The target is a bacterial protein containing a thioesterase domain. The site is a stretch of β-strands and an adjoining loop, which the binder, a helical miniprotein of 65 residues, meets with its first two helices.

Target sequence: MTAGPEPNERVAEVRERVDASTFHRAFGMRLEHVAEGEVDLRLEAGPEHLNLMGTVHGGVLATLADSATGLAYRTVLEPGTTFTTIQLSLTYLTAGRAGRIVARGRVVKQGRRTGYAEADVVDGKGKLLARATALLAVTPEPQ

Starting binder: SVYQKLNTLRAEVYYLMEEGADPEDVDMALEMLEEAAEELRESGENNEAALAEIRALYRMAEAMR

Here is the predicted structure of the unmutated complex.
Amino acid sequence: MTAGPEPNERVAEVRERVDASTFHRAFGMRLEHVAEGEVDLRLEAGPEHLNLMGTVHGGVLATLADSATGLAYRTVLEPGTTFTTIQLSLTYLTAGRAGRIVARGRVVKQGRRTGYAEADVVDGKGKLLARATALLAVTPEPQ
Amino acid sequence: SVYQKLNTLRAEVYYLMEEGADPEDVDMALEMLEEAAEELRESGENNEAALAEIRALYRMAEAMR
């Protein structure tokens, strides 16, 4: 494996990015776990996250999964590169209720210019609400 | 599910065709296509269409080597 930034450096970067992110803060997402190839994002779903039927909006689950897979992949990026998610695929398995929701993002495969990550979105009891796969395109970092 | 993986692998193969195929990415796609096919065969479901698509994608990726 070609040496890039130490895994701890990318992990620290992800912590800093999430801490500084107005999007994550406004949406209510908190970093629960980060390690090489792994990110868990937590959301305490409240009234602002519900659809008209009173369950957690599918878009909320999708946002959690998209962010968890992307942040997980950021922990394994080579120096001088960044990425764009080019496909996110979700299967919604169970309606979510208000309360704790966690997206567990994991890198599955890392190529040179593409990568794969997955996420399981679970509730506070560990019940699987949704499952996601993501295709990421790796590009040079803008100067 | 394997069908979610197939959606993603389809996107991968076409992305490589359009944007340029690095050998490492092609090898990754081939490996994942083999894994998906194996998963489908183990499922016990009638998977003829999905397996045929995997074979087609595999041939496309293989040709990019």
């Amino acid at each position: 494996m070609t040496a890039g930034p130490e895994p701890n450096e990318r992990v620290a970067e992800v912590r800093e990015r999430v801490d500084a992110s107005t999007f994550h803060r406004a949406f209510g997402m908190r970093l629960e776990h980060v390690a090489e190839g792994e990110v868990d994002l937590r959301l305490e779903a409240g009234p602002e996250h519900l659809n008209l039927m009173g369950t957690v909006h599918g878009g909320v689950l999708a946002t959690l999964a998209d962010s968890a897979t992307g942040l997980a992949y950021r922990t394994v990026l080579e120096p001088g590169t960044t990425f764009t998610t080019i496909q996110l695929s979700l299967t919604y398995l169970t309606a979510g209720r208000a309360g704790r929701i966690v997206a567990r993002g994991r890198v599955v495969k890392q190529g040179r210019r593409t990568g794969y990550a997955e996420a399981d979105v679970v509730d506070g009891k560990g019940k699987l609400l949704a499952r996601a796969t993501a295709l990421l395109a790796v590009t040079p970092e803008p100067q | 599910s394997v069908y979610q993986k197939l959606n993603t692998l389809r996107a991968e193969v076409y992305y490589l065709m359009e944007e340029g195929a690095d050998p490492e990415d092609v090898d990754m796609a081939l490996e994942m296509l083999e894994e998906a096919a194996e998963e489908l065969r183990e499922s016990g479901e009638n998977n003829e269409a999905a397996l045929a698509e995997i074979r087609a994608l595999y041939r496309m990726a293989e040709a990019m080597r």

All structures and outcomes here are a model's predictions, not laboratory measurements. Each design alters the parent, meaning the best design so far, which at first is the starting binder.

## Design 1: position 12

What follows from changing glutamate 12 to isoleucine in the binder's first helix?

By the model, the design is far more likely to bind, and it becomes the parent. Glu12 hydrogen-bonded to target Thr114 and lay against Leu135. Ile12 gives up that bond and nestles against Tyr116 and Leu135, while binder Thr8 gains a hydrogen bond to target Gln87. This largely nonpolar patch probably suits a hydrocarbon better than a charge.

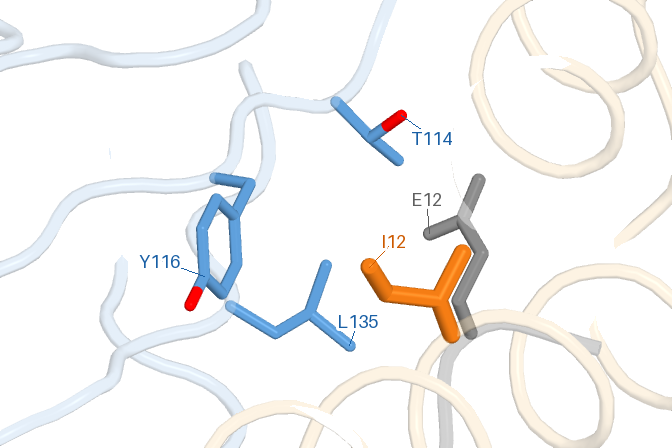
Glutamate 12 to isoleucine beside Thr114, Tyr116 and Leu135, with the old side chain gray, the new one orange and target residues blue. Throughout, dashed lines are the polar contacts of just the one model drawn; the description keeps to bonds found in a majority of the models.

## Design 2: position 12

How does isoleucine 12 to alanine compare?

Predicted binding becomes much less likely. Alanine still meets target Leu135 but cannot reach Tyr116, and binder Tyr15 loses its own contact with Leu135. Being nonpolar seems insufficient without the bulk to fill the space, so Ile12 stays.

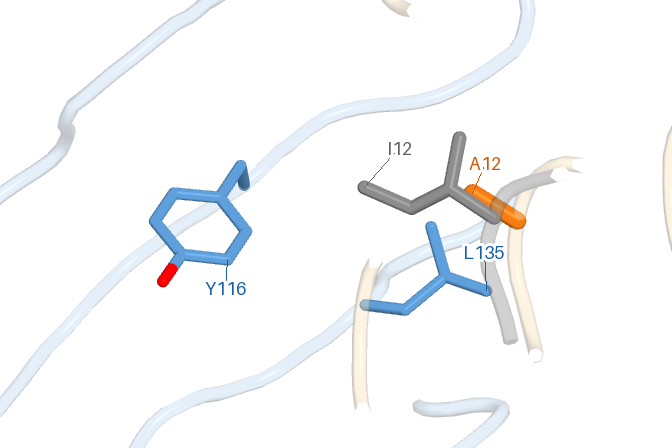
Isoleucine 12 to alanine, with target Tyr116 and Leu135.

## Design 3: position 21

What happens with alanine 21 to tryptophan, in the loop between the helices?

The model rates this design less likely to bind. Ala21 has no consistent contact with the target, and tryptophan only grazes Arg113. The large ring finds little to cover, though the contacts do not explain why it does harm.

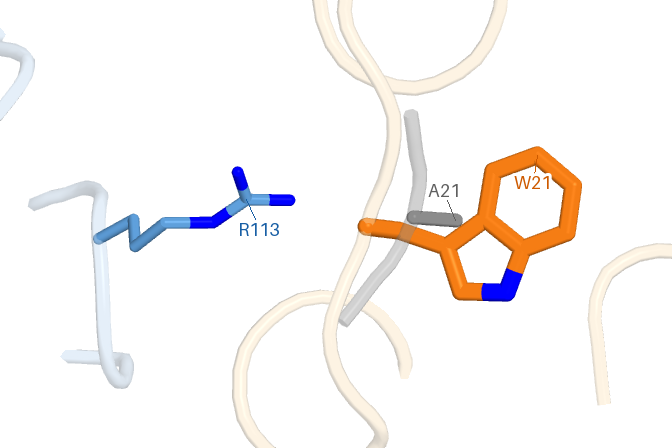
Alanine 21 to tryptophan, with target Arg113.

## Design 4: position 25

In the second helix, what comes of aspartate 25 to isoleucine?

Binding is far less likely, by the model. Asp25 sits against the target's loop, hydrogen-bonding to the backbone of Arg112, Arg113 and Thr114 and to the Thr114 side chain. An isoleucine side chain can make no such bonds, and the model can no longer place the binder reliably.

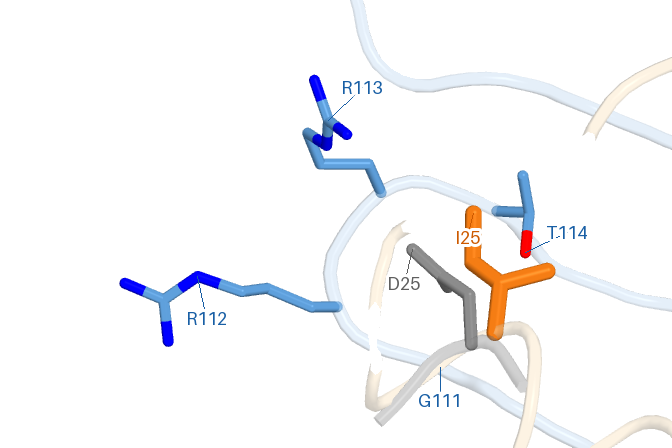
Aspartate 25 to isoleucine, overlaid on the parent's pose, with target Gly111, Arg112, Arg113 and Thr114.

## Design 5: position 25

And aspartate 25 to glutamate?

The predicted chance of binding drops sharply, and the binder's placement is uncertain. Glutamate keeps the charge but is one carbon longer. That may push its carboxylate beyond the spot where aspartate meets the target's backbone.

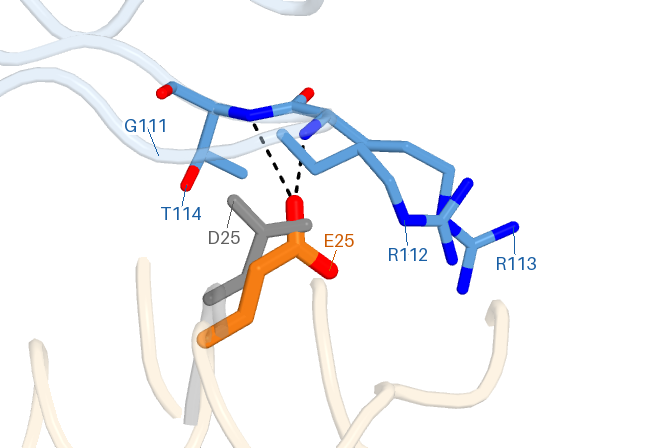
Aspartate 25 to glutamate, with target Gly111, Arg112, Arg113 and Thr114.

## Design 6: position 35

Farther along that helix, how does glutamate 35 to tyrosine fare?

It leaves the design less likely to bind, in the model's view. Glu35 forms a salt bridge with target Lys109, whereas tyrosine finds no lasting partner. The lost charge pairing is the probable cost.

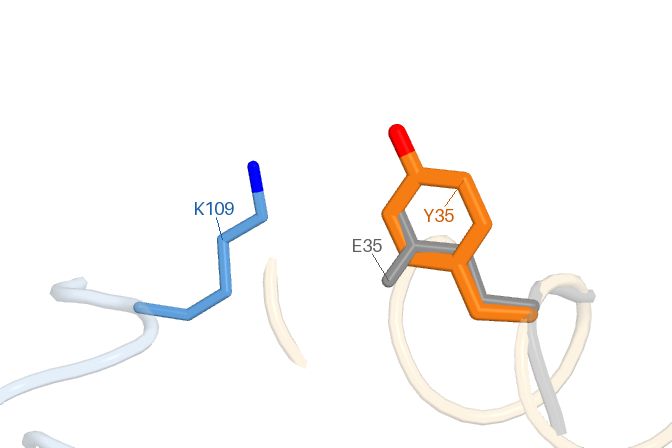
Glutamate 35 to tyrosine, with target Lys109.

## Design 7: position 25

What does aspartate 25 to asparagine do?

The model finds binding much less likely and settles on no dependable arrangement. Asparagine is about aspartate's size, but it is neutral and replaces an accepting oxygen with a donating amide group. Taken with isoleucine and glutamate, this suggests that the target's loop needs both aspartate's charge and its short reach.

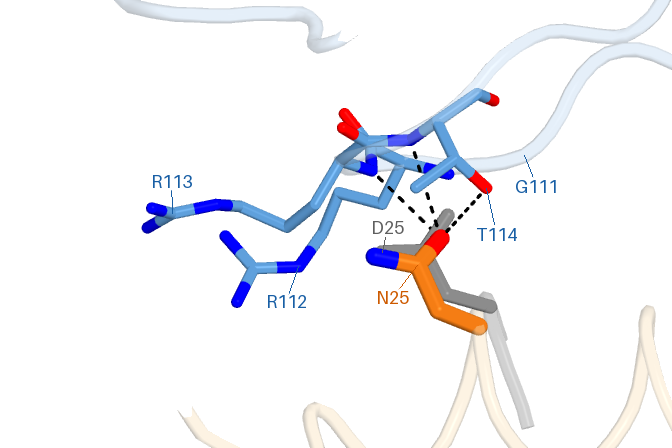
Aspartate 25 to asparagine, with target Gly111, Arg112, Arg113 and Thr114.

## Design 8: position 31

What is the effect of glutamate 31 to isoleucine, in the second helix?

This design is predicted to be far less likely to bind. Glu31 lies along target Lys109 and forms a salt bridge with it. With isoleucine the complex cannot be modelled with confidence, perhaps because the lysine loses a neighboring negative charge.

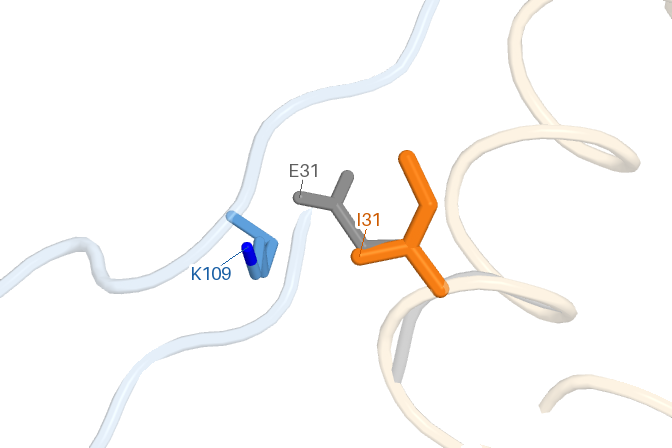
Glutamate 31 to isoleucine, overlaid on the parent's pose, with target Lys109.

## Design 9: position 16

Back in the first helix, what about leucine 16 to tyrosine?

The modelled likelihood of binding falls steeply. Leu16 only brushes target Thr114, while tyrosine rests against it and adds a hydrogen bond. Binder Asp22 also gains a salt bridge to target Arg113. However, Ile12 loses target Tyr116, Thr8 loses Ala134 and Asp25 loses Gly111, so the ring may gain its contacts by unseating more useful ones.

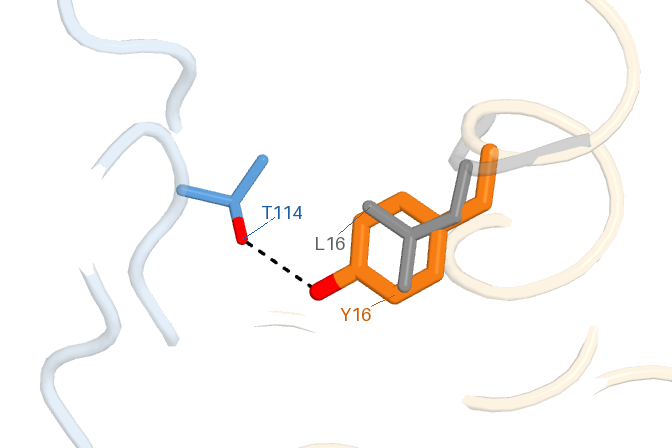
Leucine 16 to tyrosine, with target Thr114.

## Design 10: position 4

Near the binder's N-terminus, how does glutamine 4 to arginine turn out?

By the model, it makes binding far less likely. Gln4 hydrogen-bonds to target Thr91 and to the backbone of Ser89 and Arg131. Arginine keeps the Thr91 bond and adds a backbone hydrogen bond with Thr133, but loses those to Ser89 and Arg131. It also brings a positive charge close to Arg131, so repulsion probably compounds the loss.

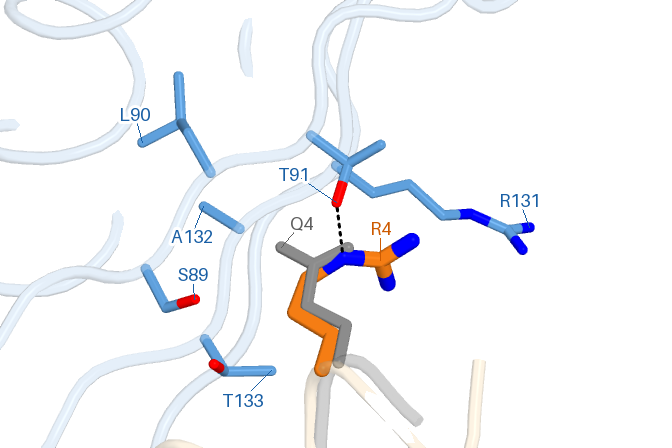
Glutamine 4 to arginine, with target Ser89, Leu90, Thr91, Arg131, Ala132 and Thr133.

## Design 11: position 5

One residue along, what results from lysine 5 to tryptophan?

The design comes out less likely to bind in the prediction. Lys5 leans on target Tyr116, and tryptophan extends that contact to Val108 and Thr133 while hydrogen-bonding to Glu118. Meanwhile binder Gln4 loses Thr133, and Thr8 loses Tyr116 and its bond to Gln87. The ring appears to compete with its neighbors for the same surface.

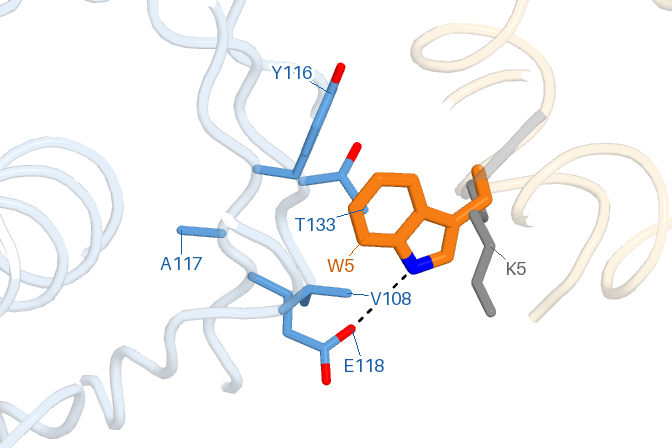
Lysine 5 to tryptophan, with target Val108, Tyr116, Ala117, Glu118 and Thr133.

## Design 12: position 22

In the binder's loop, what follows from aspartate 22 to asparagine?

The model judges binding less likely. Both side chains touch target Arg112, but only aspartate forms a salt bridge with it, and binder Met28 also loses contact with target Gly111. Because the shapes are so similar, charge is the likely difference.

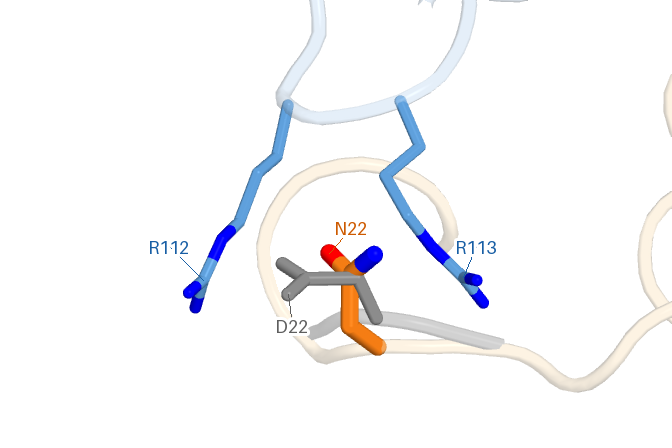
Aspartate 22 to asparagine, with target Arg112 and Arg113.

## Design 13: position 31

How does the design respond to glutamate 31 to aspartate?

It is about as likely to bind as the parent, by the model, and Glu31 is kept. The shorter acid loses the salt bridge and only skims target Lys109. Set beside the isoleucine result, this suggests that a nearby negative charge, or simply a polar side chain, matters more here than the direct bridge.

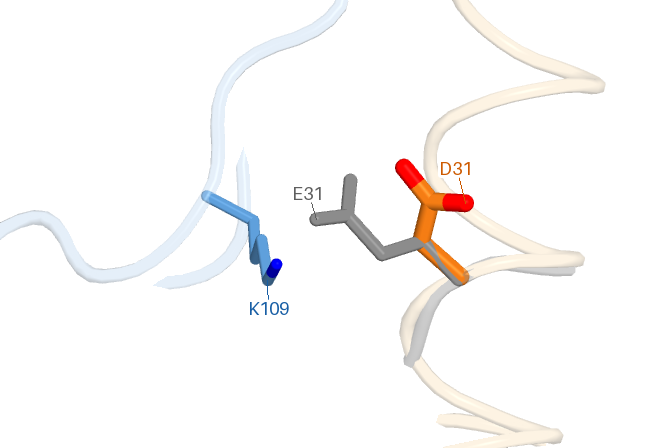
Glutamate 31 to aspartate, with target Lys109.

## Design 14: position 24

Near the start of the second helix, what comes of glutamate 24 to lysine?

Binding becomes less likely in the model. Lysine touches target Gly111 and Arg112 just as glutamate does, but puts a positive charge beside an arginine-rich loop, which is plausibly unfavorable. The first helix also loses contacts, including that of Ile12 with target Tyr116.

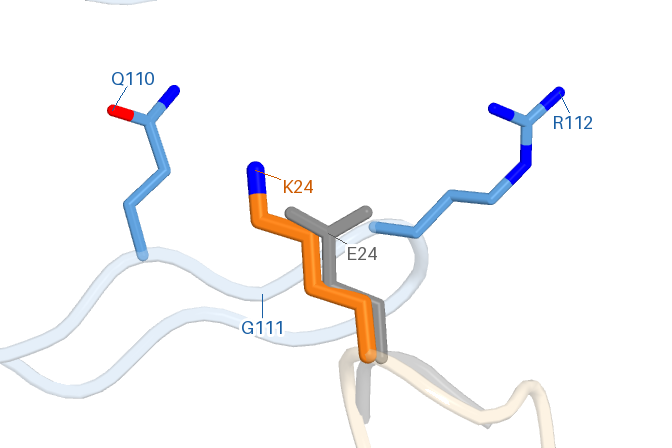
Glutamate 24 to lysine, with target Gln110, Gly111 and Arg112.

## Design 15: position 35

What happens with glutamate 35 to leucine?

The prediction is a design much less likely to bind, with no trustworthy placement on the target. Like tyrosine, leucine cannot form the salt bridge to target Lys109, which again points to the value of an acid here. The contacts do not show why leucine costs more.

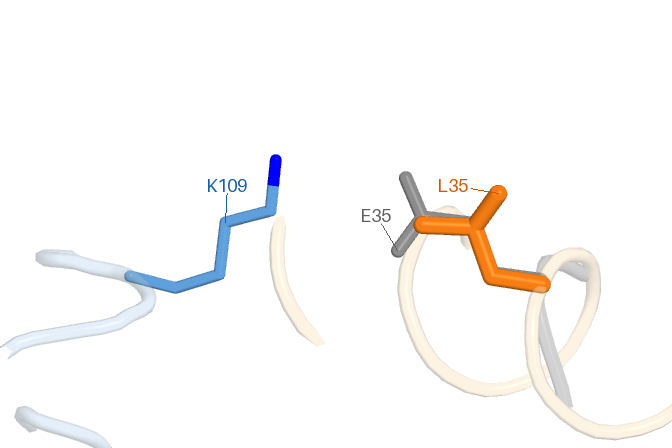
Glutamate 35 to leucine, with target Lys109.

## Design 16: position 16

How does leucine 16 to proline fare?

The computed chance of binding is far lower. The faint contact with target Thr114 disappears, and binder Gln4 loses its hydrogen bonds to Ser89 and Thr91, although Asn7 and Thr8 gain backbone bonds with Gln87. Proline lacks the backbone hydrogen a helix relies on, so it probably distorts the first helix and shifts distant contacts.

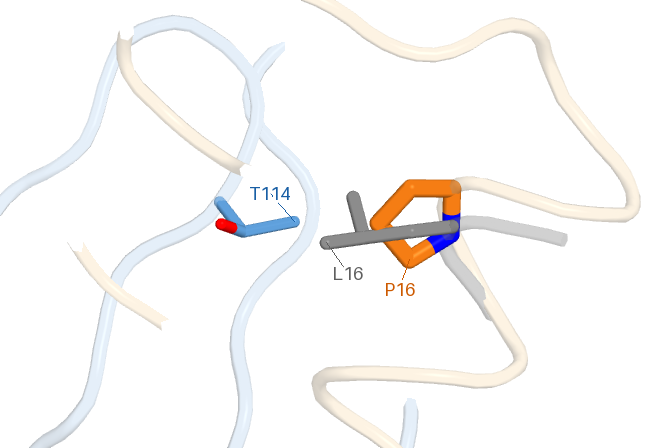
Leucine 16 to proline, with target Thr114.

## Design 17: position 32

In the second helix, what does methionine 32 to leucine do?

The model makes this design more likely to bind, and it takes over as the parent. Leucine lies against target Lys109 and Tyr116, as methionine did. The gains are elsewhere: binder Asn7 hydrogen-bonds to target Ser89, Thr8 rests against Thr133 and Met28 reaches Gly115. The less flexible leucine may seat both helices more snugly.

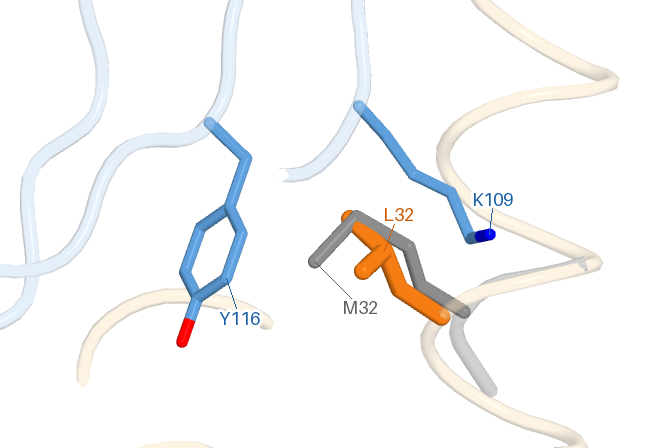
Methionine 32 to leucine, with target Lys109 and Tyr116.

## Design 18: position 16

With Leu32 in place, what is the effect of leucine 16 to asparagine?

The design is less likely to bind than its parent, by the model. Both residues make only glancing contact with target Thr114, so the contacts offer no explanation. Asparagine favors helices less than leucine does, and together with tyrosine and proline it suggests that Leu16 mainly supports the binder's shape.

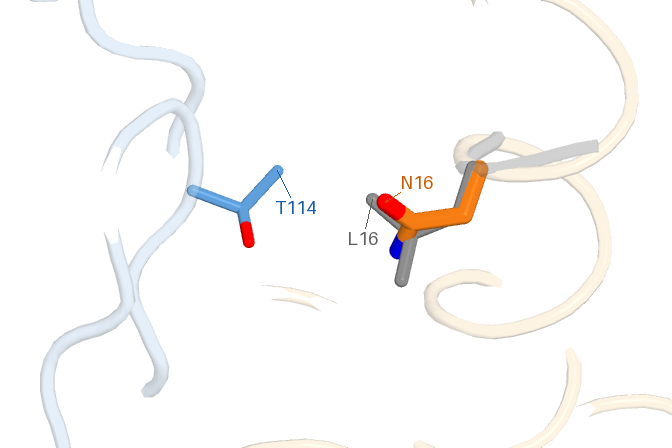
Leucine 16 to asparagine, with target Thr114.

## What this target wants

The best design overall is design 17, which carries glutamate 12 to isoleucine and methionine 32 to leucine. The model places it confidently and rates it far more likely to bind than the starting binder.

Final binder: SVYQKLNTLRAIVYYLMEEGADPEDVDMALELLEEAAEELRESGENNEAALAEIRALYRMAEAMR

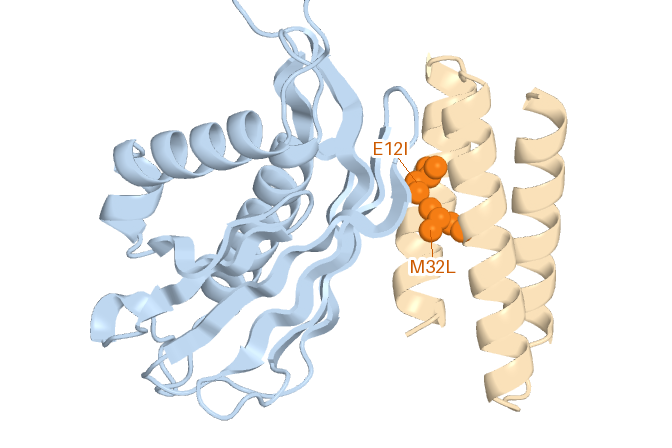
The final complex, with the target pale blue, the binder pale orange and the substituted side chains Ile12 and Leu32 as orange spheres.

The predictions favor medium-sized nonpolar side chains over the target's strands: Ile12 against Tyr116 and Leu135, and Leu32 against Tyr116 and Lys109. Binder Thr8, Tyr15 and Met28 also make broad contact, though they are never varied. At one end, the neutral Gln4 supplies hydrogen bonds to target Ser89, Thr91 and Arg131.

Around the target's positive charges, the predictions favor acids. Binder position 25 appears to need aspartate specifically, for its bonds to the backbone from Arg112 to Thr114. Asp22 and Glu24 suit the arginines of that loop, while Glu35 and either acid at position 31 suit Lys109.

The predictions disfavor removing those negative charges, placing positive ones near the target's arginines, shrinking Ile12 and replacing Leu16, especially with proline or tyrosine. Tryptophan at 5 or 21 is also best avoided. In these models, a new contact is worth little if it displaces those that already hold the interface together.